Side-chain swaps in a minibinder against a Strongyloidea ubiquitin-like protease domain

The chemical problem at this site was how to cover exposed aromatic and aliphatic side chains while accommodating the acidic groups scattered among them. The target was a ubiquitin-like protease family profile domain-containing protein from Strongyloidea, and the binder was an 85-residue minibinder. All structures and binding outcomes here were predicted by computer, and none was measured.

Target sequence: MCSTPFHGDKDSKVLSYGDIVLYQSDVNTLLPGVWLNDNIISFACEFLMDNASEEVKRQVAVVGAASCELIRYACDETIIREIFTSLNFFDKEKILFILNDREDPTVVGGFHWSLLVLERKIGRFHYYDSMRPAKTAVAKQLVSIITPFLDTKNVTFTIVDCPQQHNSFDCGMYVIEFVRRALKPTNNDPPPAIIDANYIEMERRYWLDIISSLASGSKHQSLIV

Starting binder: GMTEEEFERELEALLPEIKTPEKQEKVRRIMAFVRASKGPDRVDPEELIAAGRPVRSPEAIAESHKAYYALAIKAIRLRAAQPDN

Predicted starting complex, target first:
């Protein structure tokens, strides 16, 4: 127990935010040169949604990586329909699926994050992968699972020409940026083609600062201020 | 959220109510997935160290899975409550 990087209080609870609880080990994935884990990506997406316009909140859902894997593995339309109902899939116009490249959920693995965006009413799937060649297997599997639940026969799948990462570990940061861009109201201008290292470094620090600020508020609350 | 112990207890109570072998097998696939997969960033500690990724404590892993267990059992409960017509 005591021999790992986290001894007693060192991997302690840092922040409760809605249904998400961040431990120090989750927060540490924001440090430079580290792959983000699913818990940090989920926190960032929840925070972005909470701070989005009321219109975006009504029209957009974000489906986390674990839920995407559950959908892929369920293998039963009735179970998938209940999962979709619980996620408000049928009430939303745009659904953002956070993807991990783990194809077999029963084996250890999965290092790469990507984003699949569905415009539900028109059956349009846009796939964002910040690394080339794009790893489309998981995304295409989800498209085939989702298609029977759509009201249109005109289903399309496009690999988006999006900003590309310049290292092995920033994919989660790119996914958060793609989510941020997808949550903006009406945007006729394409996003910048290149996201540089300074931008990513600033964003990692930004998320650390957000977590620290929120955790300070939580600690004051627990002292009955 | 739902702990792993709560999930396993609820699941053991639900399985006998699912009468057809086909439905039982589908539920067993979900059970195997949930038991084997604690989310996509669950990897062998040796692989994490080799890739330079932080290792998570057992407490952090357990907490991150509570919503996942709750979602899975809700779907299985609905299936168990449906008639086997």
């Amino acid at each position: 127990m005591c021999s790992t990087p986290f001894h007693g209080d060192k991997d302690s609870k840092v922040l409760s935010y809605g249904d998400i609880v961040l431990y120090q080990s989750d927060v540490n994935t924001l440090l430079p040169g580290v792959w983000l884990n699913d818990n940090i990506i989920s926190f960032a997406c929840e925070f972005l949604m909470d701070n989005a316009s009321e219109e975006v909140k009504r029209q957009v859902a974000v489906v986390g990586a674990a839920s995407c894997e559950l959908i892929r593995y369920a293998c039963d339309e009735t179970i998938i329909r209940e999962i979709f109902t619980s996620l408000n899939f049928f009430d939303k116009e745009k659904i953002l699926f956070i993807l991990n490249d783990r194809e077999d959920p029963t084996v250890v693995g999965g290092f790469h994050w990507s984003l699949l965006v569905l415009e539900r009413k028109i059956g349009r799937f846009h796939y964002y992968d910040s690394m080339r060649p794009a790893k489309t297997a998981v995304a295409k599997q989800l498209v085939s699972i989702i298609t029977p639940f759509l009201d249109t026969k005109n289903v399309t799948f496009t690999i988006v020409d999006c900003p590309q990462q310049h290292n092995s570990f920033d994919c989660g940061m790119y996914v958060i940026e793609f989510v941020r861009r997808a949550l903006k109201p009406t945007n006729n201008d394409p996003p910048p083609a290149i996201i540089d290292a300074n931008y990513i470094e600033m964003e990692r620090r930004y998320w650390l600062d957000i977590i620290s600020s929120l955790a300070s508020g939580s600690k004051h609350q627990s002292l009955i201020v | 959220g739902m702990t792993e112990e709560e999930f396993e207890r609820e699941l053991e109570a639900l399985l006998p109510e699912i009468k057809t072998p086909e439905k039982q097998e589908k539920v067993r696939r979900i059970m195997a997935f949930v038991r084997a997969s604690k989310g996509p960033d669950r990897v062998d500690p040796e692989e994490l160290i080799a890739a330079g990724r932080p290792v998570r404590s057992p407490e952090a892993i357990a907490e991150s899975h509570k919503a996942y267990y709750a979602l899975a059992i809700k779907a299985i409960r609905l299936r168990a409550a449906q008639p086997d017509n």

Each step was made on, and compared with, the best design up to that point, which I call the template.

The first step put valine in place of Gly52, a binder loop residue with no stable target contact. Once the swap was made, the binder was predicted to bind far more loosely. The variant could not be placed reliably on the target. Lost contacts at this position could not explain that, but the loop may have needed a backbone shape that glycine adopts easily and valine resists.

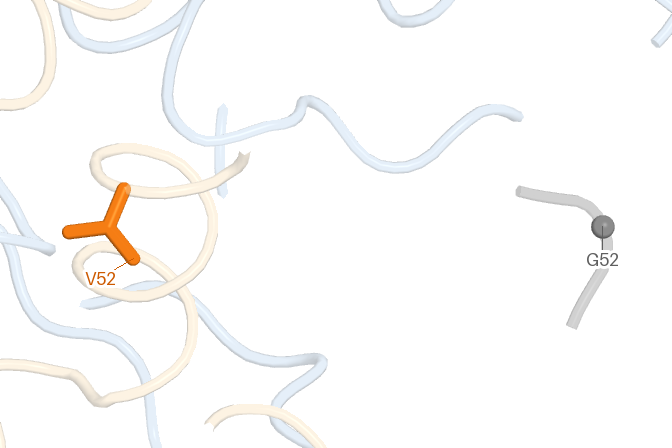
Valine (orange) in place of Gly52 (gray), laid onto the template's pose, with no target residue (otherwise blue) near enough to draw. In every panel, a dashed line is a polar contact in that particular model; the text follows the consensus of the predictions, so the two can differ.

Next came arginine in place of Ala60, which sat in the binder's fourth helix against target Tyr23. Modelled binding dropped sharply, and no dependable binding arrangement emerged. The space beside the tyrosine ring probably suited a methyl group and could not take a long, charged side chain.

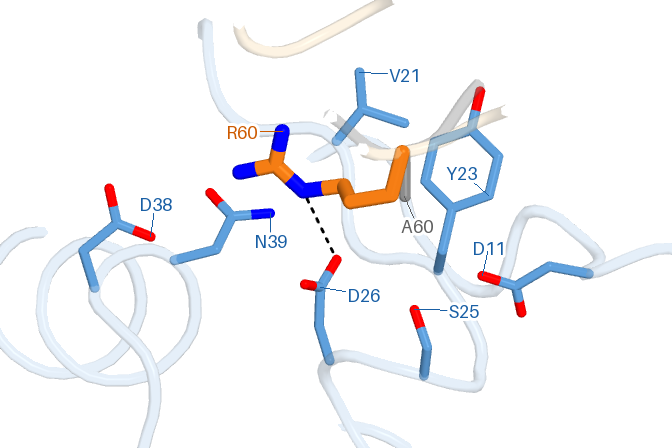
Arginine in place of Ala60, with target Val21, Tyr23, Asp26 and Asp38.

Phenylalanine then went in place of Arg53, a loop residue that lay against target Trp35 and Phe111 and hydrogen-bonded to the backbone of target Gly110. Following this swap, predicted binding was far stronger, and the variant became the template. The new ring kept both aromatic neighbours and added target Val34, while the binder shifted and its Arg42 gained a salt bridge to target Glu69. A nonpolar ring likely suited this greasy patch better than a charged group did.

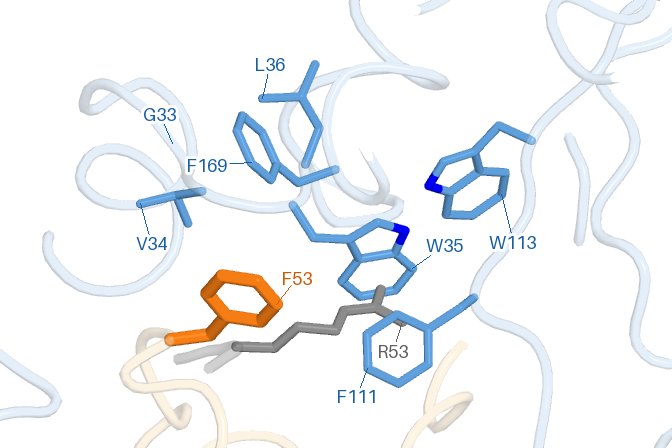
Phenylalanine in place of Arg53, with target Val34, Trp35 and Phe111.

The following step combined valine in place of Arg42 with arginine in place of Glu59. From its loop, Arg42 had formed salt bridges to target Asp38 and Glu69 and a hydrogen bond to target Asn100, while Glu59, in the fourth helix, had rested on target Tyr23. With both swaps, computed binding weakened greatly, leaving no trustworthy pose. Losing the salt bridges was a plausible cause, but neither swap was tested alone.

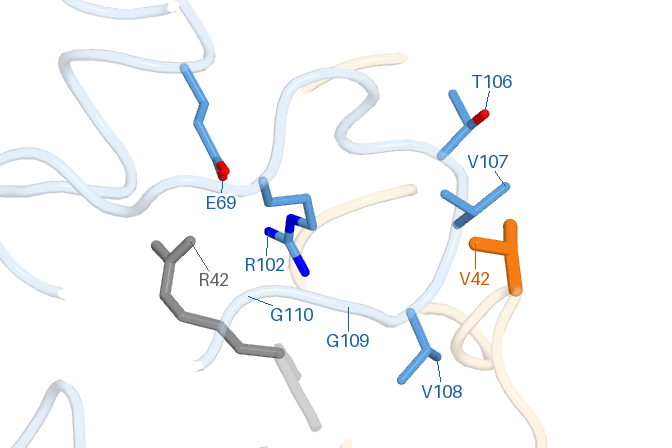
Valine in place of Arg42, laid onto the template's pose, with target Glu69, Arg102 and Gly109.

Another pair put aspartate in place of Arg35 and isoleucine in place of Arg79. Arg35, in the second helix, had no lasting contact, and Arg79, in the fourth, paired with target Asp76 and leaned on target Ile79. Once these were in, the binder was expected to bind much more tightly, and both were carried forward. Binder Ile79 kept the contact with target Ile79, binder Asp35 only grazed target Pro105, and a shift in pose brought binder Ala36 onto target Tyr73. A better nonpolar match may have outweighed the lost salt bridge, though the credit could not be divided between the swaps.

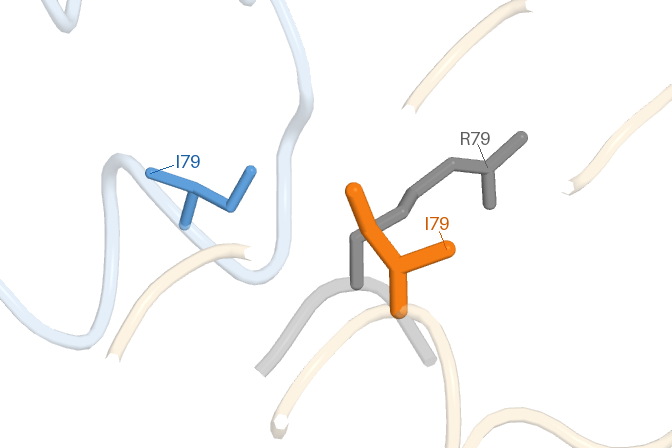
Isoleucine in place of Arg79, with the old binder laid onto the new pose beside target Ile79.

Lysine in place of Arg56 was then tried with methionine in place of Glu63. The loop arginine had touched target Ser25, and the glutamate, in the fourth helix, had lain across target Val21 and Tyr23. Binding fell steeply, according to the model. The binder moved, with Met63 now against target Asp38, Ala65, Asn100 and Trp113, and Lys56 just brushing target Gly33. This suggested that the pair favored a different, poorer fit.

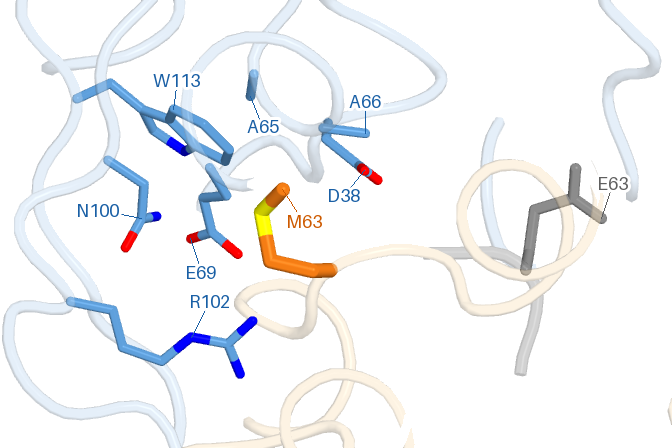
Methionine in place of Glu63, with the old binder laid onto the new pose, near target Asp38, Ala65, Asn100 and Trp113.

Tyrosine went in place of Leu78, which met target Thr78, Ile79 and Glu82 from the fourth helix. Following the swap, the binder was predicted to bind more weakly. Tyrosine kept the same partners, so its contacts did not explain the loss, although a rigid ring may have fitted less comfortably.

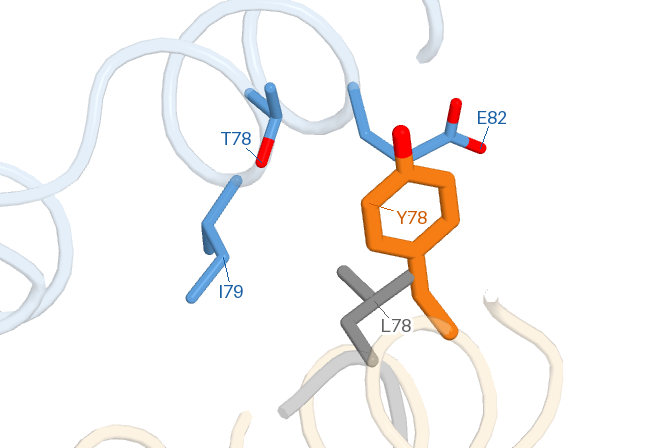
Tyrosine in place of Leu78, with target Thr78, Ile79 and Glu82.

On the same helix, glycine in place of Ala60 was paired with valine in place of Leu71. The alanine had touched target Tyr23, and the leucine target Ala66 and Leu70. With these swaps, modelled binding weakened severely. In a shifted pose, Gly60 lost the tyrosine, while Val71 kept its neighbours and added target Ser67. Both swaps removed nonpolar bulk and introduced residues less inclined to form helices, so either could have contributed.

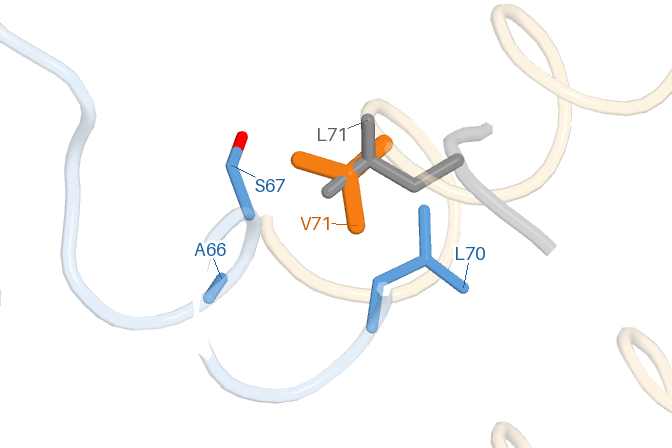
Valine in place of Leu71, with target Ala66, Ser67 and Leu70.

Lysine in place of Arg56, the loop residue beside target Ser25, was next tried alone. Once it was in, the binder was computed to bind about as before, and the template stayed. Lys56 formed a salt bridge with target Asp38, so either positive side chain seemed acceptable. The earlier paired loss therefore pointed to Met63 or to the combination.

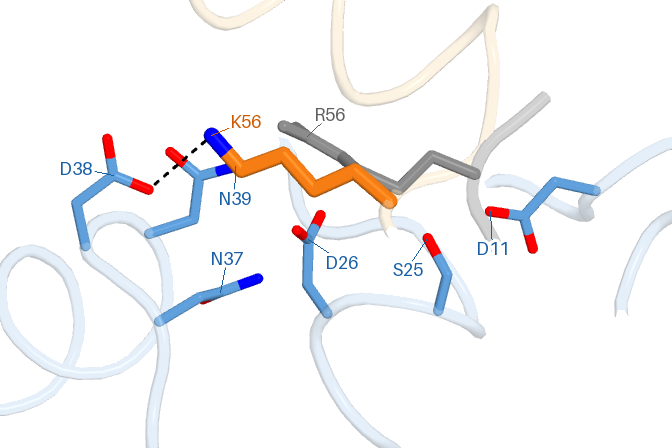
Lysine in place of Arg56, with target Ser25, Asp26 and Asp38.

Lysine was also tried in place of Arg29, which rested on target Ala74 from the second helix. Predicted binding held roughly steady, and the swap was not kept. Lys29 only skimmed target Tyr73 and Ala74, suggesting that the arginine's closer contact had added little.

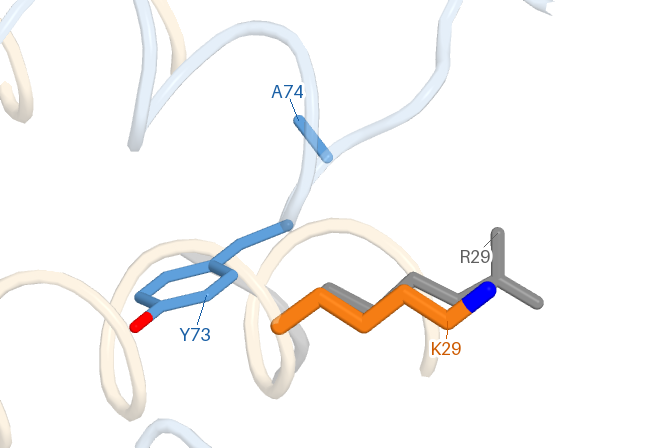
Lysine in place of Arg29, with target Tyr73 and Ala74.

Asparagine went in place of Gln82, a loop residue hydrogen-bonded to target Thr78. Following this change, the binder was expected to bind about as strongly as before, and the template was unchanged. The shorter amide scarcely reached the threonine, so that hydrogen bond was probably dispensable.

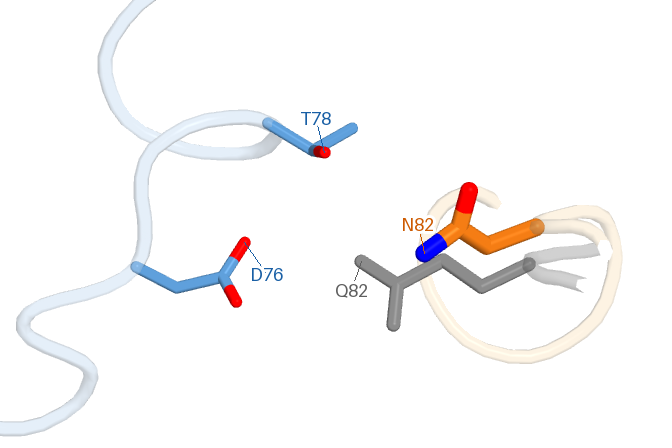
Asparagine in place of Gln82, with target Asp76 and Thr78.

Valine in place of Ile30 shortened a second-helix side chain that sat against target Ala74. With this swap, predicted binding improved, and the variant became the template. Val30 made only light contact with target Ala74 and Ile79, but binder Arg56 gained a salt bridge to target Asp38, and binder Gln82 a hydrogen bond to target Asp76. The smaller residue may have let the binder settle better elsewhere.

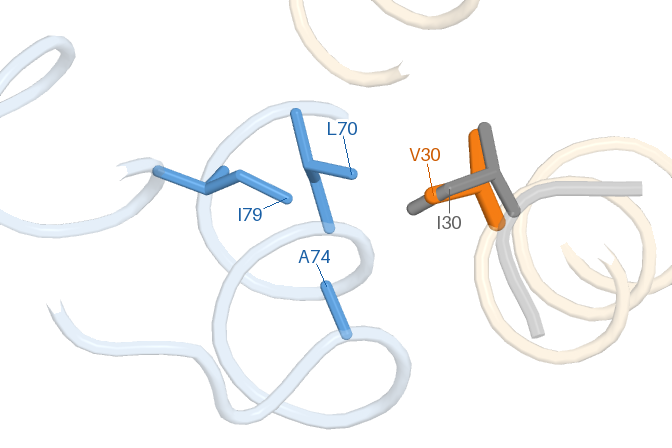
Valine in place of Ile30, with target Leu70, Ala74 and Ile79.

Tyrosine in place of Gly52 then accompanied leucine in place of Pro54. In this loop, the glycine had grazed target Trp35 and the proline had covered target Thr29 and Val34. Once both were swapped, modelled binding was far looser. Tyr52 found no stable partner, Leu54 kept only the threonine, and binder Phe53 lost target Trp35. Glycine and proline probably shaped the loop that presented the phenylalanine, though this step did not separate their roles.

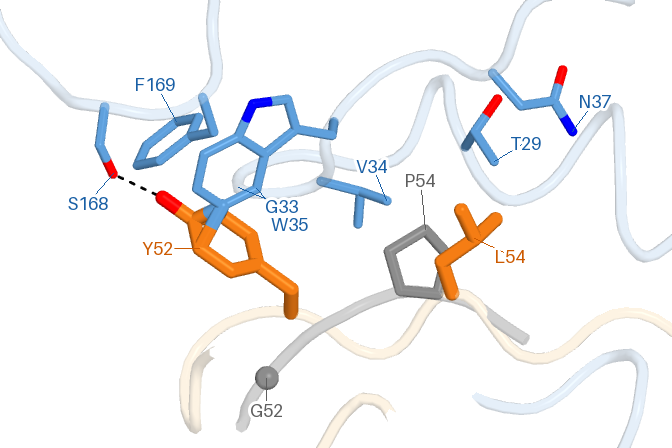
Leucine in place of Pro54 and tyrosine in place of Gly52, with target Thr29, Val34 and Trp35.

Arginine in place of Pro45 was tried with phenylalanine in place of Leu78. The proline, in the third helix, had no persistent contact, whereas the leucine touched target Thr78, Ile79 and Glu82. Binding dropped heavily in the prediction. Arg45 found no steady partner, Phe78 lost the threonine, and binder Ala75 came away from target Leu70 and Ile79. A bulky ring may have propped the helix away, consistent with the tyrosine result, but removing the proline could also have mattered.

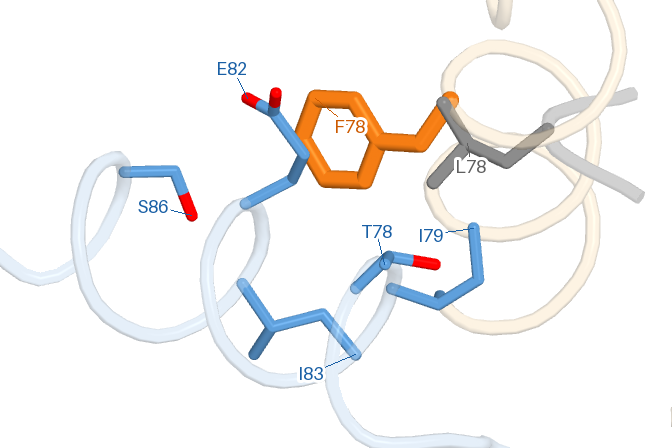
Phenylalanine in place of Leu78, with target Thr78, Ile79 and Glu82.

Leucine went in place of Arg56, which by now touched target Ser25 and formed salt bridges with target Asp26 and Asp38. Following the swap, computed binding was weaker. Leu56 kept the serine contact but could not pair with the acids. Since lysine had been tolerated, the missing positive charge was the likely cause.

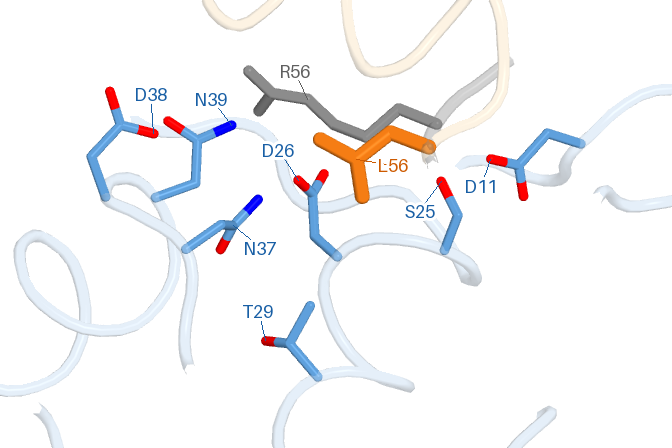
Leucine in place of Arg56, with target Ser25, Asp26 and Asp38.

Glutamate went in place of Leu71, the fourth-helix residue against target Ala66 and Leu70. With this swap, predicted binding weakened greatly. Glu71 hardly touched target Ser67 and Leu70, and binder Arg56 lost its salt bridge to target Asp26. A carboxylate was probably too costly to bury against this nonpolar surface.

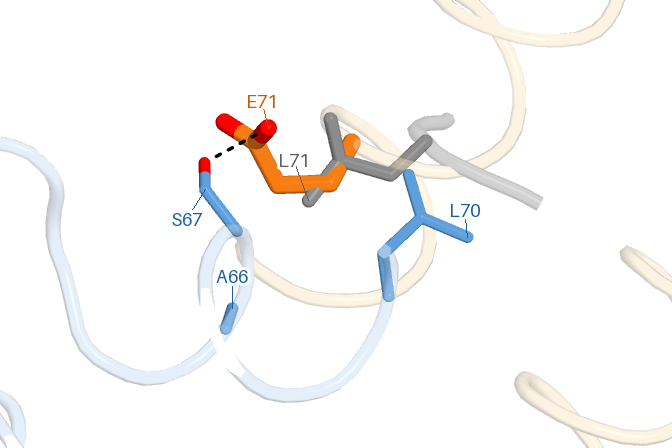
Glutamate in place of Leu71, with target Ala66, Ser67 and Leu70.

The best design overall carried valine in place of Ile30, aspartate in place of Arg35, phenylalanine in place of Arg53 and isoleucine in place of Arg79. It was predicted to bind far better than the start, with a confidently modelled interface.

Final binder: GMTEEEFERELEALLPEIKTPEKQEKVRRVMAFVDASKGPDRVDPEELIAAGFPVRSPEAIAESHKAYYALAIKAIRLIAAQPDN

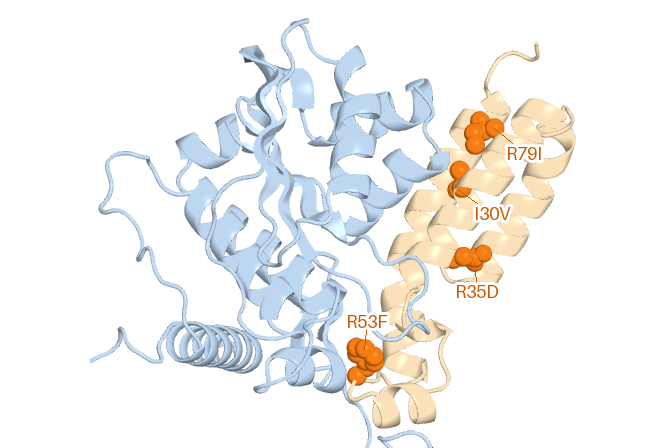
The whole final complex, with the target pale blue, the binder pale orange and the side chains that differ from the start as orange spheres.

Taken together, the predictions favored an aromatic ring at binder position 53 against target Trp35, flanked by Gly52 and Pro54, and a positive charge at position 56 near target Asp26 and Asp38. Along the binder's fourth helix, they favored a small alanine at 60 against target Tyr23 and leucines at 71 and 78. Valine was preferred to isoleucine at 30, while binder Asp35 and Ile79 were supported only as a pair. Binder Phe33 on target Leu70 and Tyr73, Ser57 on target Asp11, and Tyr68 on target Asp38 also formed part of the interface but were never varied. Conservative swaps at 29 and 82 made little difference. The predictions argued against replacing Gly52, removing the charge at 56, or placing arginine at 60, an acid at 71 or an aromatic ring at 78.